Researcher: The surface this binder covers is a mostly helical patch of an AhpD family alkylhydroperoxidase from Saccharothrix, with nonpolar side chains set among polar and charged ones. The binder is a 69-residue miniprotein.

The target sequence is: MRMNLAKVAPEVYQPLLQLESYAQQHVDPALAHLIKVRASILNGCAYCVDIHTAESIKAGEHVQRLFALSVWRESKFFTDTERVVLEFTDAVTRLGEHGVPDEVWEKVAATFEEQQVAGLLAQIISINAFNRIGVTMDSATQSRLR

The starting design is: MTVEEKLQVILILAQKYADDPRKAAKKVVKILSEAGVSTETIEKAVSLLMQVQGVHYDIDEVLDEYLSQ

A model of the two together, with the target as the first chain:
Amino acid sequence: MRMNLAKVAPEVYQPLLQLESYAQQHVDPALAHLIKVRASILNGCAYCVDIHTAESIKAGEHVQRLFALSVWRESKFFTDTERVVLEFTDAVTRLGEHGVPDEVWEKVAATFEEQQVAGLLAQIISINAFNRIGVTMDSATQSRLR
Amino acid sequence: MTVEEKLQVILILAQKYADDPRKAAKKVVKILSEAGVSTETIEKAVSLLMQVQGVHYDIDEVLDEYLSQ
């Protein structure tokens, strides 16, 4: 690990933990795990994949579904609702010059109430923030096989 | 115990025991358990602690070690 941010400046985590706590209260845990693992794959955060796949499996998730997150568009393992969430996760995580496409937003708005959308967005933002810390600080050196 | 208070416990202990992450986790479990926090909420708190610590350990082992003392 390059630097232990929690030792140097734990207050950086305070707003992040408040955001994560909000997401935990407003997002179905199974959907939250899919968001966290998918975003972590996209951002290349090996530590985040390690802890969030372990948490998802402990909560009863199918290992094959976690493997399939890398290719979720081609996979048949996800419901229509889950696919809307995964597409939204990808769009918000991989913000490019076109932002979040209108067709992605329209599916989200048609599938979820506004309060639910706020929760999904909070979860995506939260995991992306932790992904950035984990990659920057090389937290992957702390992972161990279980 | 408020959400804010639980988050402060996590951050204080993550910093104080930065060199002994499992000890920090046991302290979080002890403090929250003595405050009457449910086991489910304690598990979530330890999960948040692991994200802050950047270390992966078995939450169930930490809970079992506390309960066996």

How do they meet?

Modeller: Binder helix 1 lies along the target from Lys7 to Gln18, while helix 3 and the following loop reach from target Leu17 to Tyr47, His52 and Phe130. All structures and outcomes here are computed, not measured. Each round modifies the working design, meaning the best binder so far.

Researcher: What comes of proline in place of Leu11 in helix 1, with tyrosine in place of Asp60 in helix 4?

Modeller: The pair is predicted to impair binding. Leu11 rests against target Tyr13, Gln14 and Leu17, whereas proline meets Pro10 and Leu17 and may distort the helix. Tyrosine still touches target Lys58 but forfeits the salt bridge. Either substitution could be responsible.

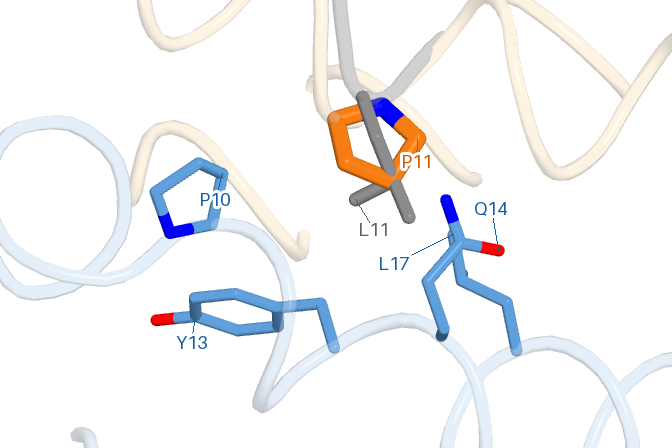
Proline (orange, new) in place of Leu11 (gray, old), with target Pro10, Tyr13, Gln14 and Leu17 in blue. In every panel, a dashed line is a polar contact in that particular model; the description keeps to bonds found in a majority of the models.

Researcher: And glutamate in place of Ala18, in the loop after helix 1?

Modeller: That is predicted to be severely damaging. Alanine sits against target Lys7, and with glutamate the binder has no reliable placement. An acid near lysine sounds attractive, but this spot may suit only a small nonpolar group.

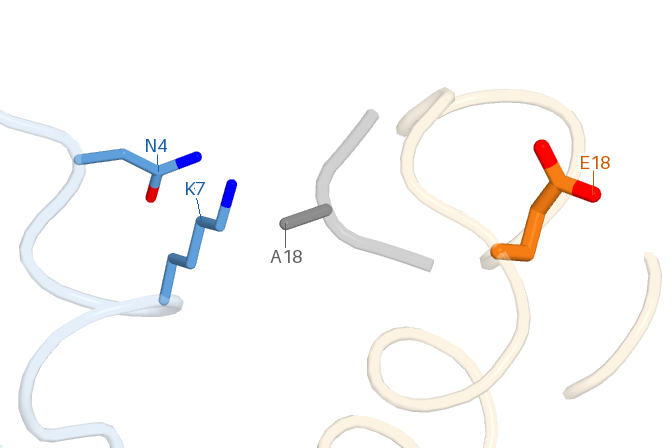
Glutamate in place of Ala18, overlaid on the earlier design's pose beside target Asn4 and Lys7.

Researcher: What about serine in place of Ala18, with aspartate in place of Glu43 in helix 3?

Modeller: These are predicted to be strongly deleterious, and again no dependable arrangement emerges. Glu43 only grazes target Lys58, so disturbing alanine's contact with target Lys7 seems the likelier cause, though the two are not separated.

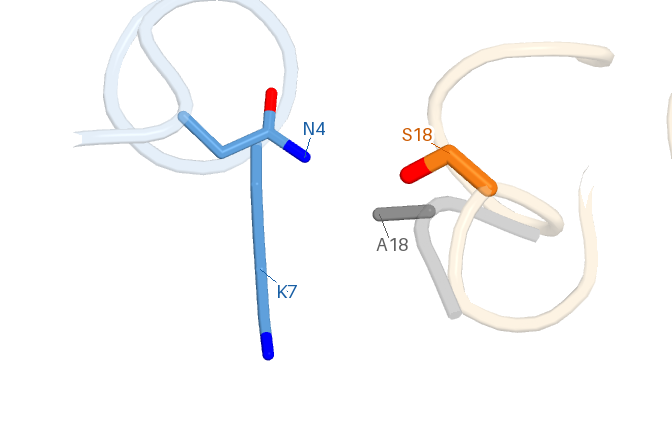
Serine in place of Ala18, overlaid on the earlier design's pose near target Asn4 and Lys7.

Researcher: In helix 3, how do phenylalanine in place of Lys44 and methionine in place of Gln51 fare?

Modeller: Together they are predicted to improve binding, and both enter the working design. Lysine just brushes target Gln24, while phenylalanine covers Glu20, Ser21 and Gln24. Methionine keeps glutamine's contacts with target His52 and Phe130 and adds Glu20. Broader nonpolar packing plausibly outweighs the hydrogen bond lost between binder Ser47 and target Glu55, but neither substitution can take sole credit.

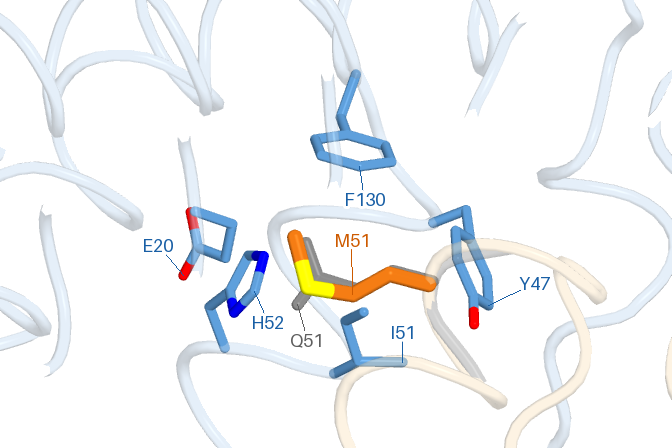
Methionine in place of Gln51, among target Glu20, His52 and Phe130.

Researcher: Suppose that helix has asparagine in place of Leu48.

Modeller: The substitution is predicted to be deleterious. Leucine touches target Leu17 and Glu20, and asparagine keeps only Leu17. A polar amide is probably a poor partner for that hydrocarbon, even though binder Ser47 regains its hydrogen bond and Met51 reaches target Ile51.

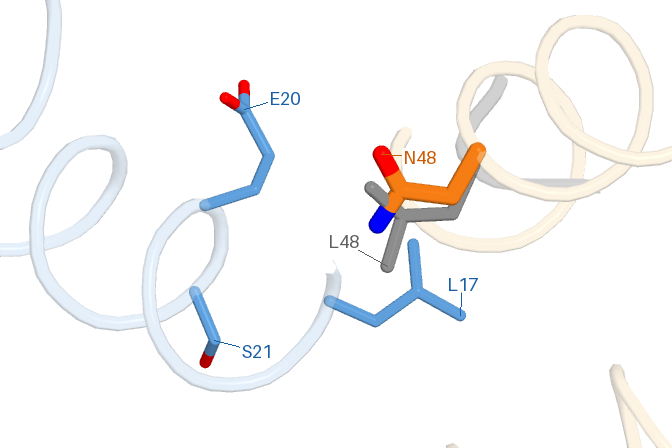
Asparagine in place of Leu48, facing target Leu17, Glu20 and Ser21.

Researcher: What does isoleucine in place of Met51 do?

Modeller: It is predicted to impair binding. Of methionine's target partners, Glu20, His52 and Phe130, only Phe130 remains. Both side chains are nonpolar, so methionine's longer, flexible reach appears to matter.

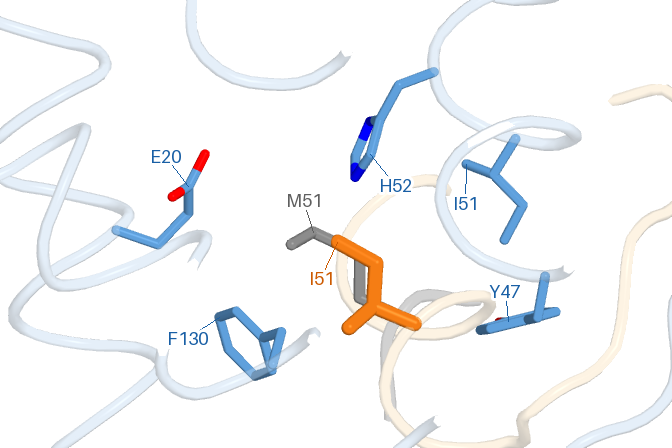
Isoleucine in place of Met51, with target Glu20, His52 and Phe130.

Researcher: Back in helix 1, what of phenylalanine in place of Leu7 and threonine in place of Ile10?

Modeller: This round is predicted to be highly damaging. The ring retains leucine's contacts with target Leu17 and Gln18 and adds Ser21, but binder Phe44 loses target Glu20, perhaps through crowding. Threonine gives up isoleucine's faint touch on target Leu17 and is less suited to a helix. New contacts elsewhere, including a salt bridge from binder Asp58 to target Lys58, do not compensate.

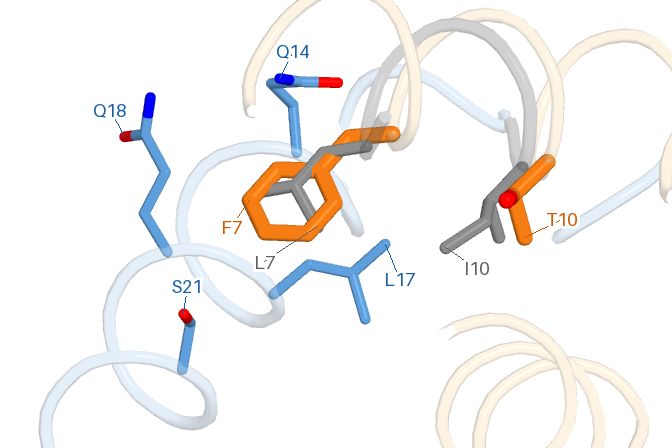
Phenylalanine in place of Leu7 and threonine in place of Ile10, near target Leu17, Gln18 and Ser21.

Researcher: And phenylalanine in place of Gln15 in helix 1, with aspartate in place of Ile59 in helix 4?

Modeller: They are predicted to impair binding greatly. Gln15 lies against target Lys7 and Pro10 and hydrogen-bonds to the Lys7 backbone. Phenylalanine preserves the packing without that bond, and binder Leu11 loses target Pro10. Those losses may outweigh the restored bond from binder Ser47 and aspartate's salt bridge to target Lys58, which isoleucine only skims.

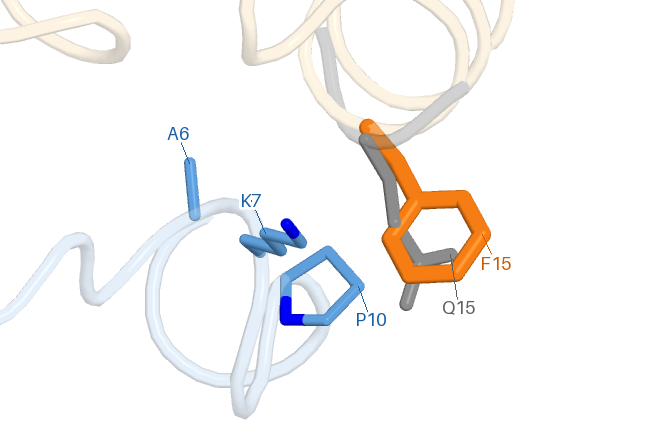
Phenylalanine in place of Gln15, beside target Ala6, Lys7 and Pro10.

Researcher: How about aspartate in place of Gln15 and valine in place of Phe44?

Modeller: The combination is predicted to be severely deleterious. The binder's position becomes uncertain, so its new contacts are unknown. Aspartate lacks glutamine's hydrogen-bond donor, and valine is probably too small to span target Glu20, Ser21 and Gln24.

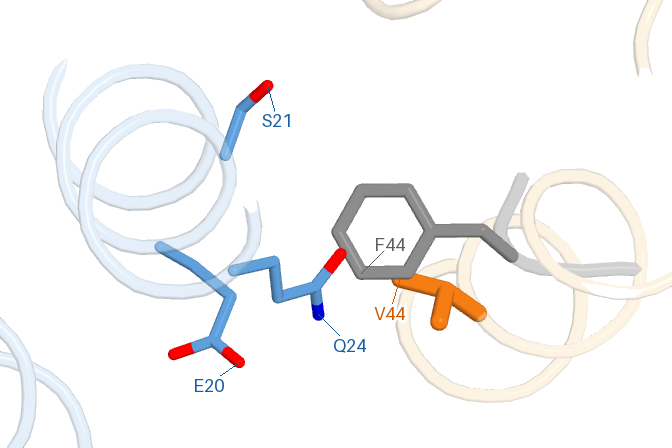
Valine in place of Phe44, with target Glu20, Ser21 and Gln24.

Researcher: What happens with alanine in place of Val55, in the loop after helix 3?

Modeller: Alanine is predicted to be beneficial and is carried forward. The backbone hydrogen bond to target Tyr47 survives, valine's contact with target Gln142 goes, and binder Met50 now rests on target Ile51. A smaller side chain may let this stretch settle more comfortably.

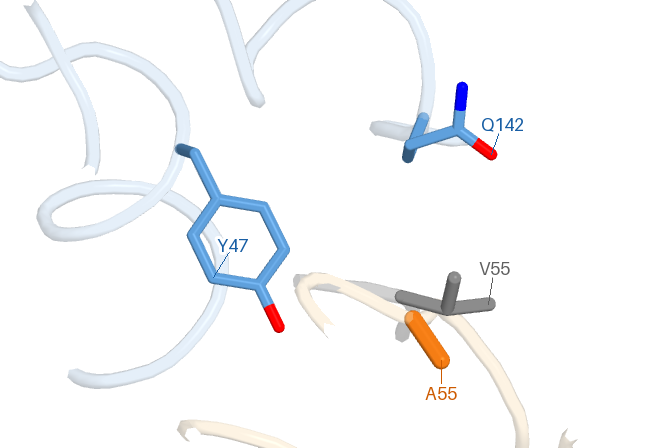
Alanine in place of Val55, near target Tyr47 and Gln142.

Researcher: Consider isoleucine in place of both Leu11 in helix 1 and Met50 in helix 3.

Modeller: That pair is predicted to be damaging. Position 11 still meets target Pro10, Tyr13, Gln14 and Leu17, and position 50 keeps target Ile51 and its backbone bond to Tyr47. Binder Phe44 loses target Glu20, but otherwise the contacts explain little.

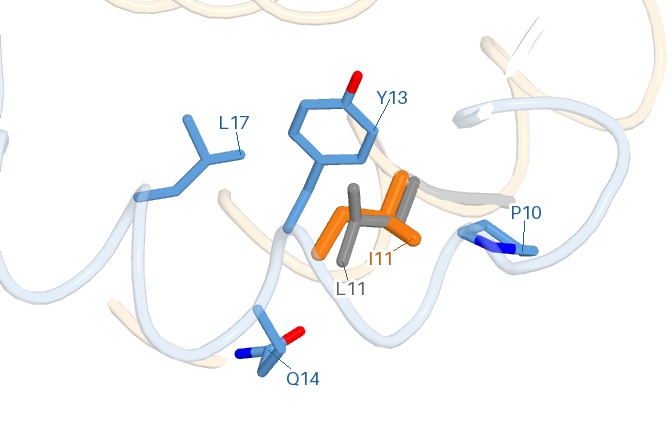
Isoleucine in place of Leu11, among target Pro10, Tyr13, Gln14 and Leu17.

Researcher: What about methionine in place of His56, in the loop after helix 3?

Modeller: It is predicted to be neutral, so histidine stays. His56 hydrogen-bonds to target Asp50, Arg146 and the Arg144 backbone. Methionine instead lies against target Asp50, Ile51, Ser143 and Arg146, apparently an even trade of polar bonds for packing.

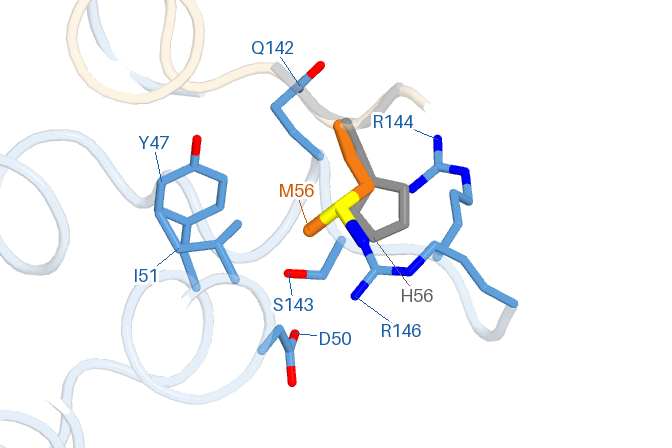
Methionine in place of His56, with target Asp50, Ile51, Ser143, Arg144 and Arg146.

Researcher: And tyrosine in place of both Phe44 and Met51?

Modeller: The two are predicted to impair binding. Tyr44 keeps target Gln24 and bonds to the Glu20 backbone but loses Ser21. Tyr51 retains target His52 and Phe130, adds Tyr47 and Cys48, and hydrogen-bonds to His52. However, binder Leu48 loses target Glu20 and binder Met50 loses target Ile51, suggesting that the added bulk unseats its neighbours.

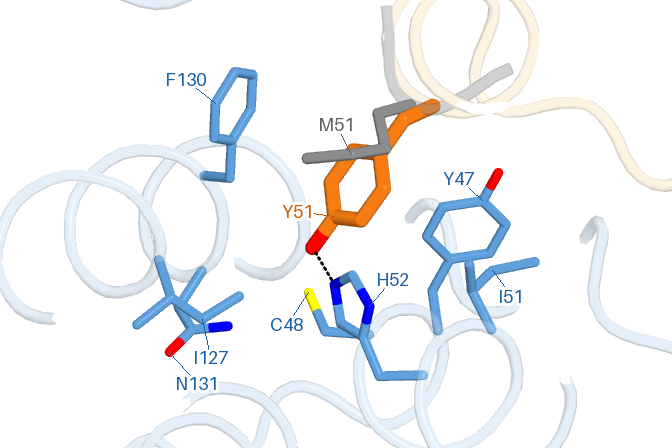
Tyrosine in place of Met51, among target Tyr47, Cys48, His52 and Phe130.

Researcher: What follows from glutamate in place of Met51, with arginine in place of Gly54 in the adjoining loop?

Modeller: This round is predicted to be strongly deleterious. Glutamate hydrogen-bonds to target His52 but abandons Phe130 and brings its charge close to Glu20, where repulsion is likely. Arginine leans on target Tyr47, which glycine scarcely reaches, and may also restrict the loop.

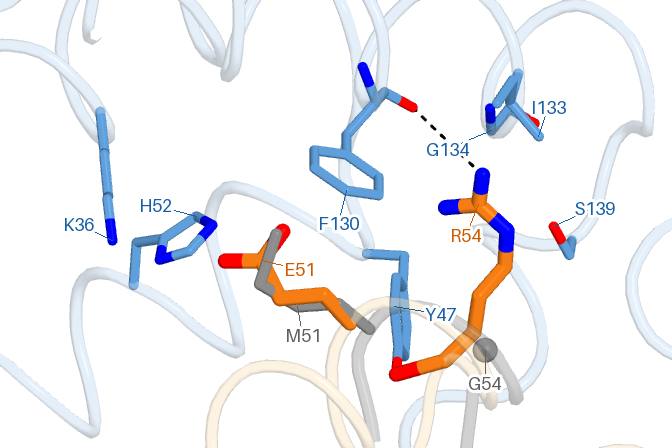
Glutamate in place of Met51 and arginine in place of Gly54, near target Tyr47, His52 and Phe130.

Researcher: How does glutamate in place of Gln15 do by itself?

Modeller: It is predicted to impair binding severely, leaving no well-defined complex. The shape hardly changes, but glutamate cannot donate a hydrogen bond to the target's Lys7 backbone. That points to a need for glutamine's neutral amide, consistent with the rounds involving phenylalanine and aspartate there.

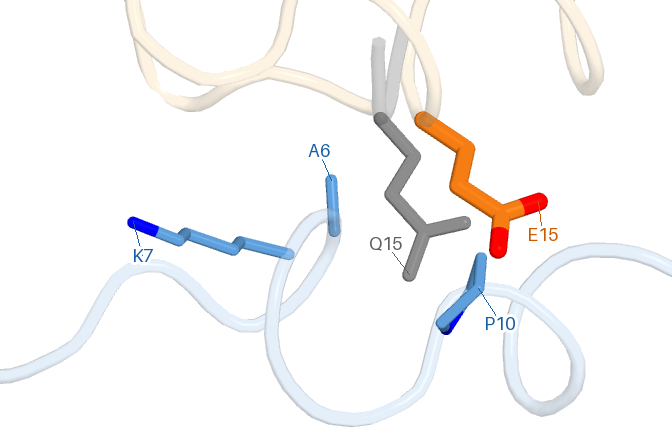
Glutamate in place of Gln15, beside target Ala6, Lys7 and Pro10.

Researcher: What of tyrosine in place of Leu11 and leucine in place of Met50?

Modeller: They are predicted to be very damaging, and the binder cannot be placed with any certainty. Tyrosine may be too large for leucine's seat between target Pro10 and Leu17, though the change at position 50, beside target Ile51, could contribute.

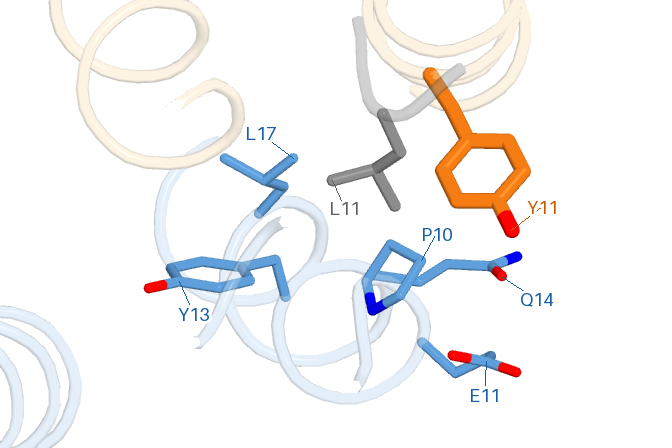
Tyrosine in place of Leu11, with target Pro10, Tyr13, Gln14 and Leu17.

Researcher: And isoleucine in place of Leu7 with asparagine in place of Gln8, both in helix 1?

Modeller: These are predicted to be advantageous, and both join the working design. Isoleucine adds target Gln14 to leucine's contacts with Leu17 and Gln18. The shorter asparagine drops glutamine's hydrogen bond to target Gln14, while binder Met51 gains target Ile51. Better packing may repay the lost bond, but the individual contributions are unresolved.

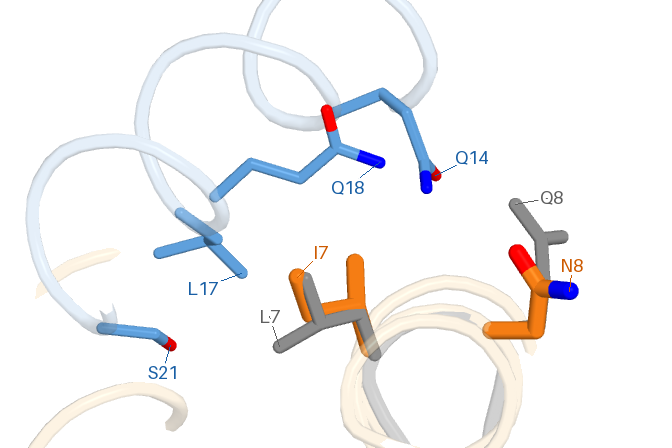
Isoleucine in place of Leu7 and asparagine in place of Gln8, facing target Gln14, Leu17 and Gln18.

Researcher: What about leucine in place of Gln15, with serine in place of Asp19 in the following loop?

Modeller: The pair is predicted to be deleterious. Leucine touches target Lys7 but loses the backbone bond and Pro10. Serine lacks aspartate's slight contact with Lys7, and binder Ala18 also parts from that lysine. This end seems to loosen, despite a new hydrogen bond from binder Asn8 to target Gln14.

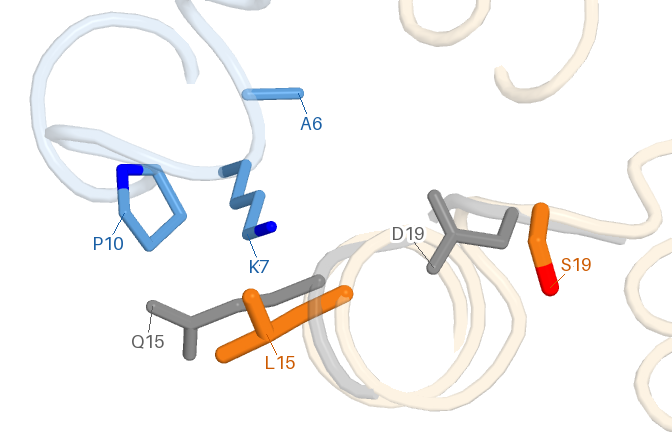
Leucine in place of Gln15 and serine in place of Asp19, near target Ala6, Lys7 and Pro10.

Researcher: On this working design, what does methionine in place of His56 do?

Modeller: It is predicted to be tolerated, with no clear gain, so histidine remains. Packing against target Tyr47, Ile51, Ser143 and Arg146 appears to offset the lost hydrogen bonds to Asp50, Arg144 and Arg146.

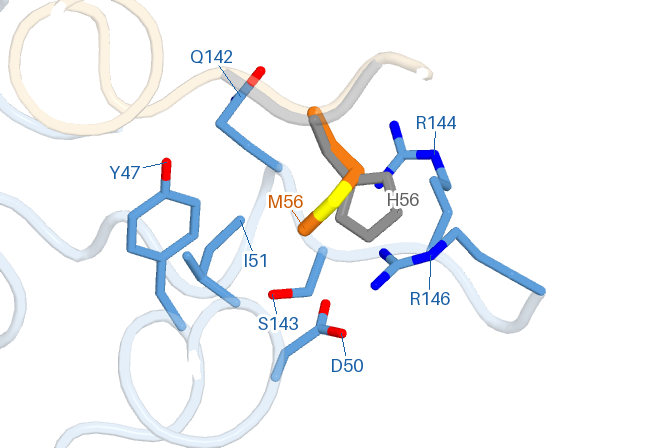
Methionine in place of His56, among target Tyr47, Asp50, Ile51, Ser143 and Arg146.

Researcher: Which design comes out best overall?

Modeller: The one carrying Ile7, Asn8, Phe44, Met51 and Ala55. It is predicted to bind far better than the start, with a confidently modelled interface.

Its sequence is: MTVEEKINVILILAQKYADDPRKAAKKVVKILSEAGVSTETIEFAVSLLMMVQGAHYDIDEVLDEYLSQ

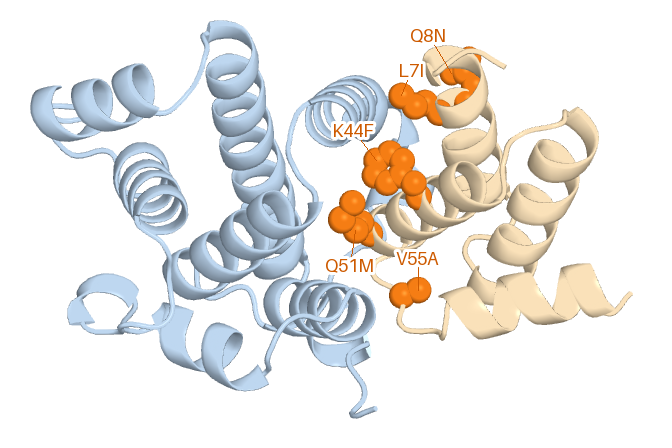
The whole final complex, with the target pale blue, the binder pale orange and side chains that differ from the start as orange spheres.

Researcher: So what does this target want from a binder?

Modeller: The predictions favor aliphatic side chains around target Leu17, supplied by binder Ile7, Leu11, Leu48 and Val52. At target Lys7, they favor the binder's Gln15 amide and small Ala18. In helix 3, they prefer the pairing of Phe44, spread over target Glu20, Ser21 and Gln24, with flexible Met51 reaching target Phe130. Binder Met50 and Ala55 hold target Tyr47 through their backbones, and position 56 accepts histidine or methionine. Binder Glu43 and Asp60 form salt bridges with target Lys58, though neither is varied alone.

The predictions disfavor glutamate at binder position 15 or 18, asparagine at 48 and isoleucine at 51. Paired substitutions also caution, less conclusively, against aromatic rings at 7, 11, 15 or 51, proline in helix 1 and negative charge near target Glu20. Throughout, they seem to favor a side chain that fits alongside its neighbours over one that simply touches more of the target.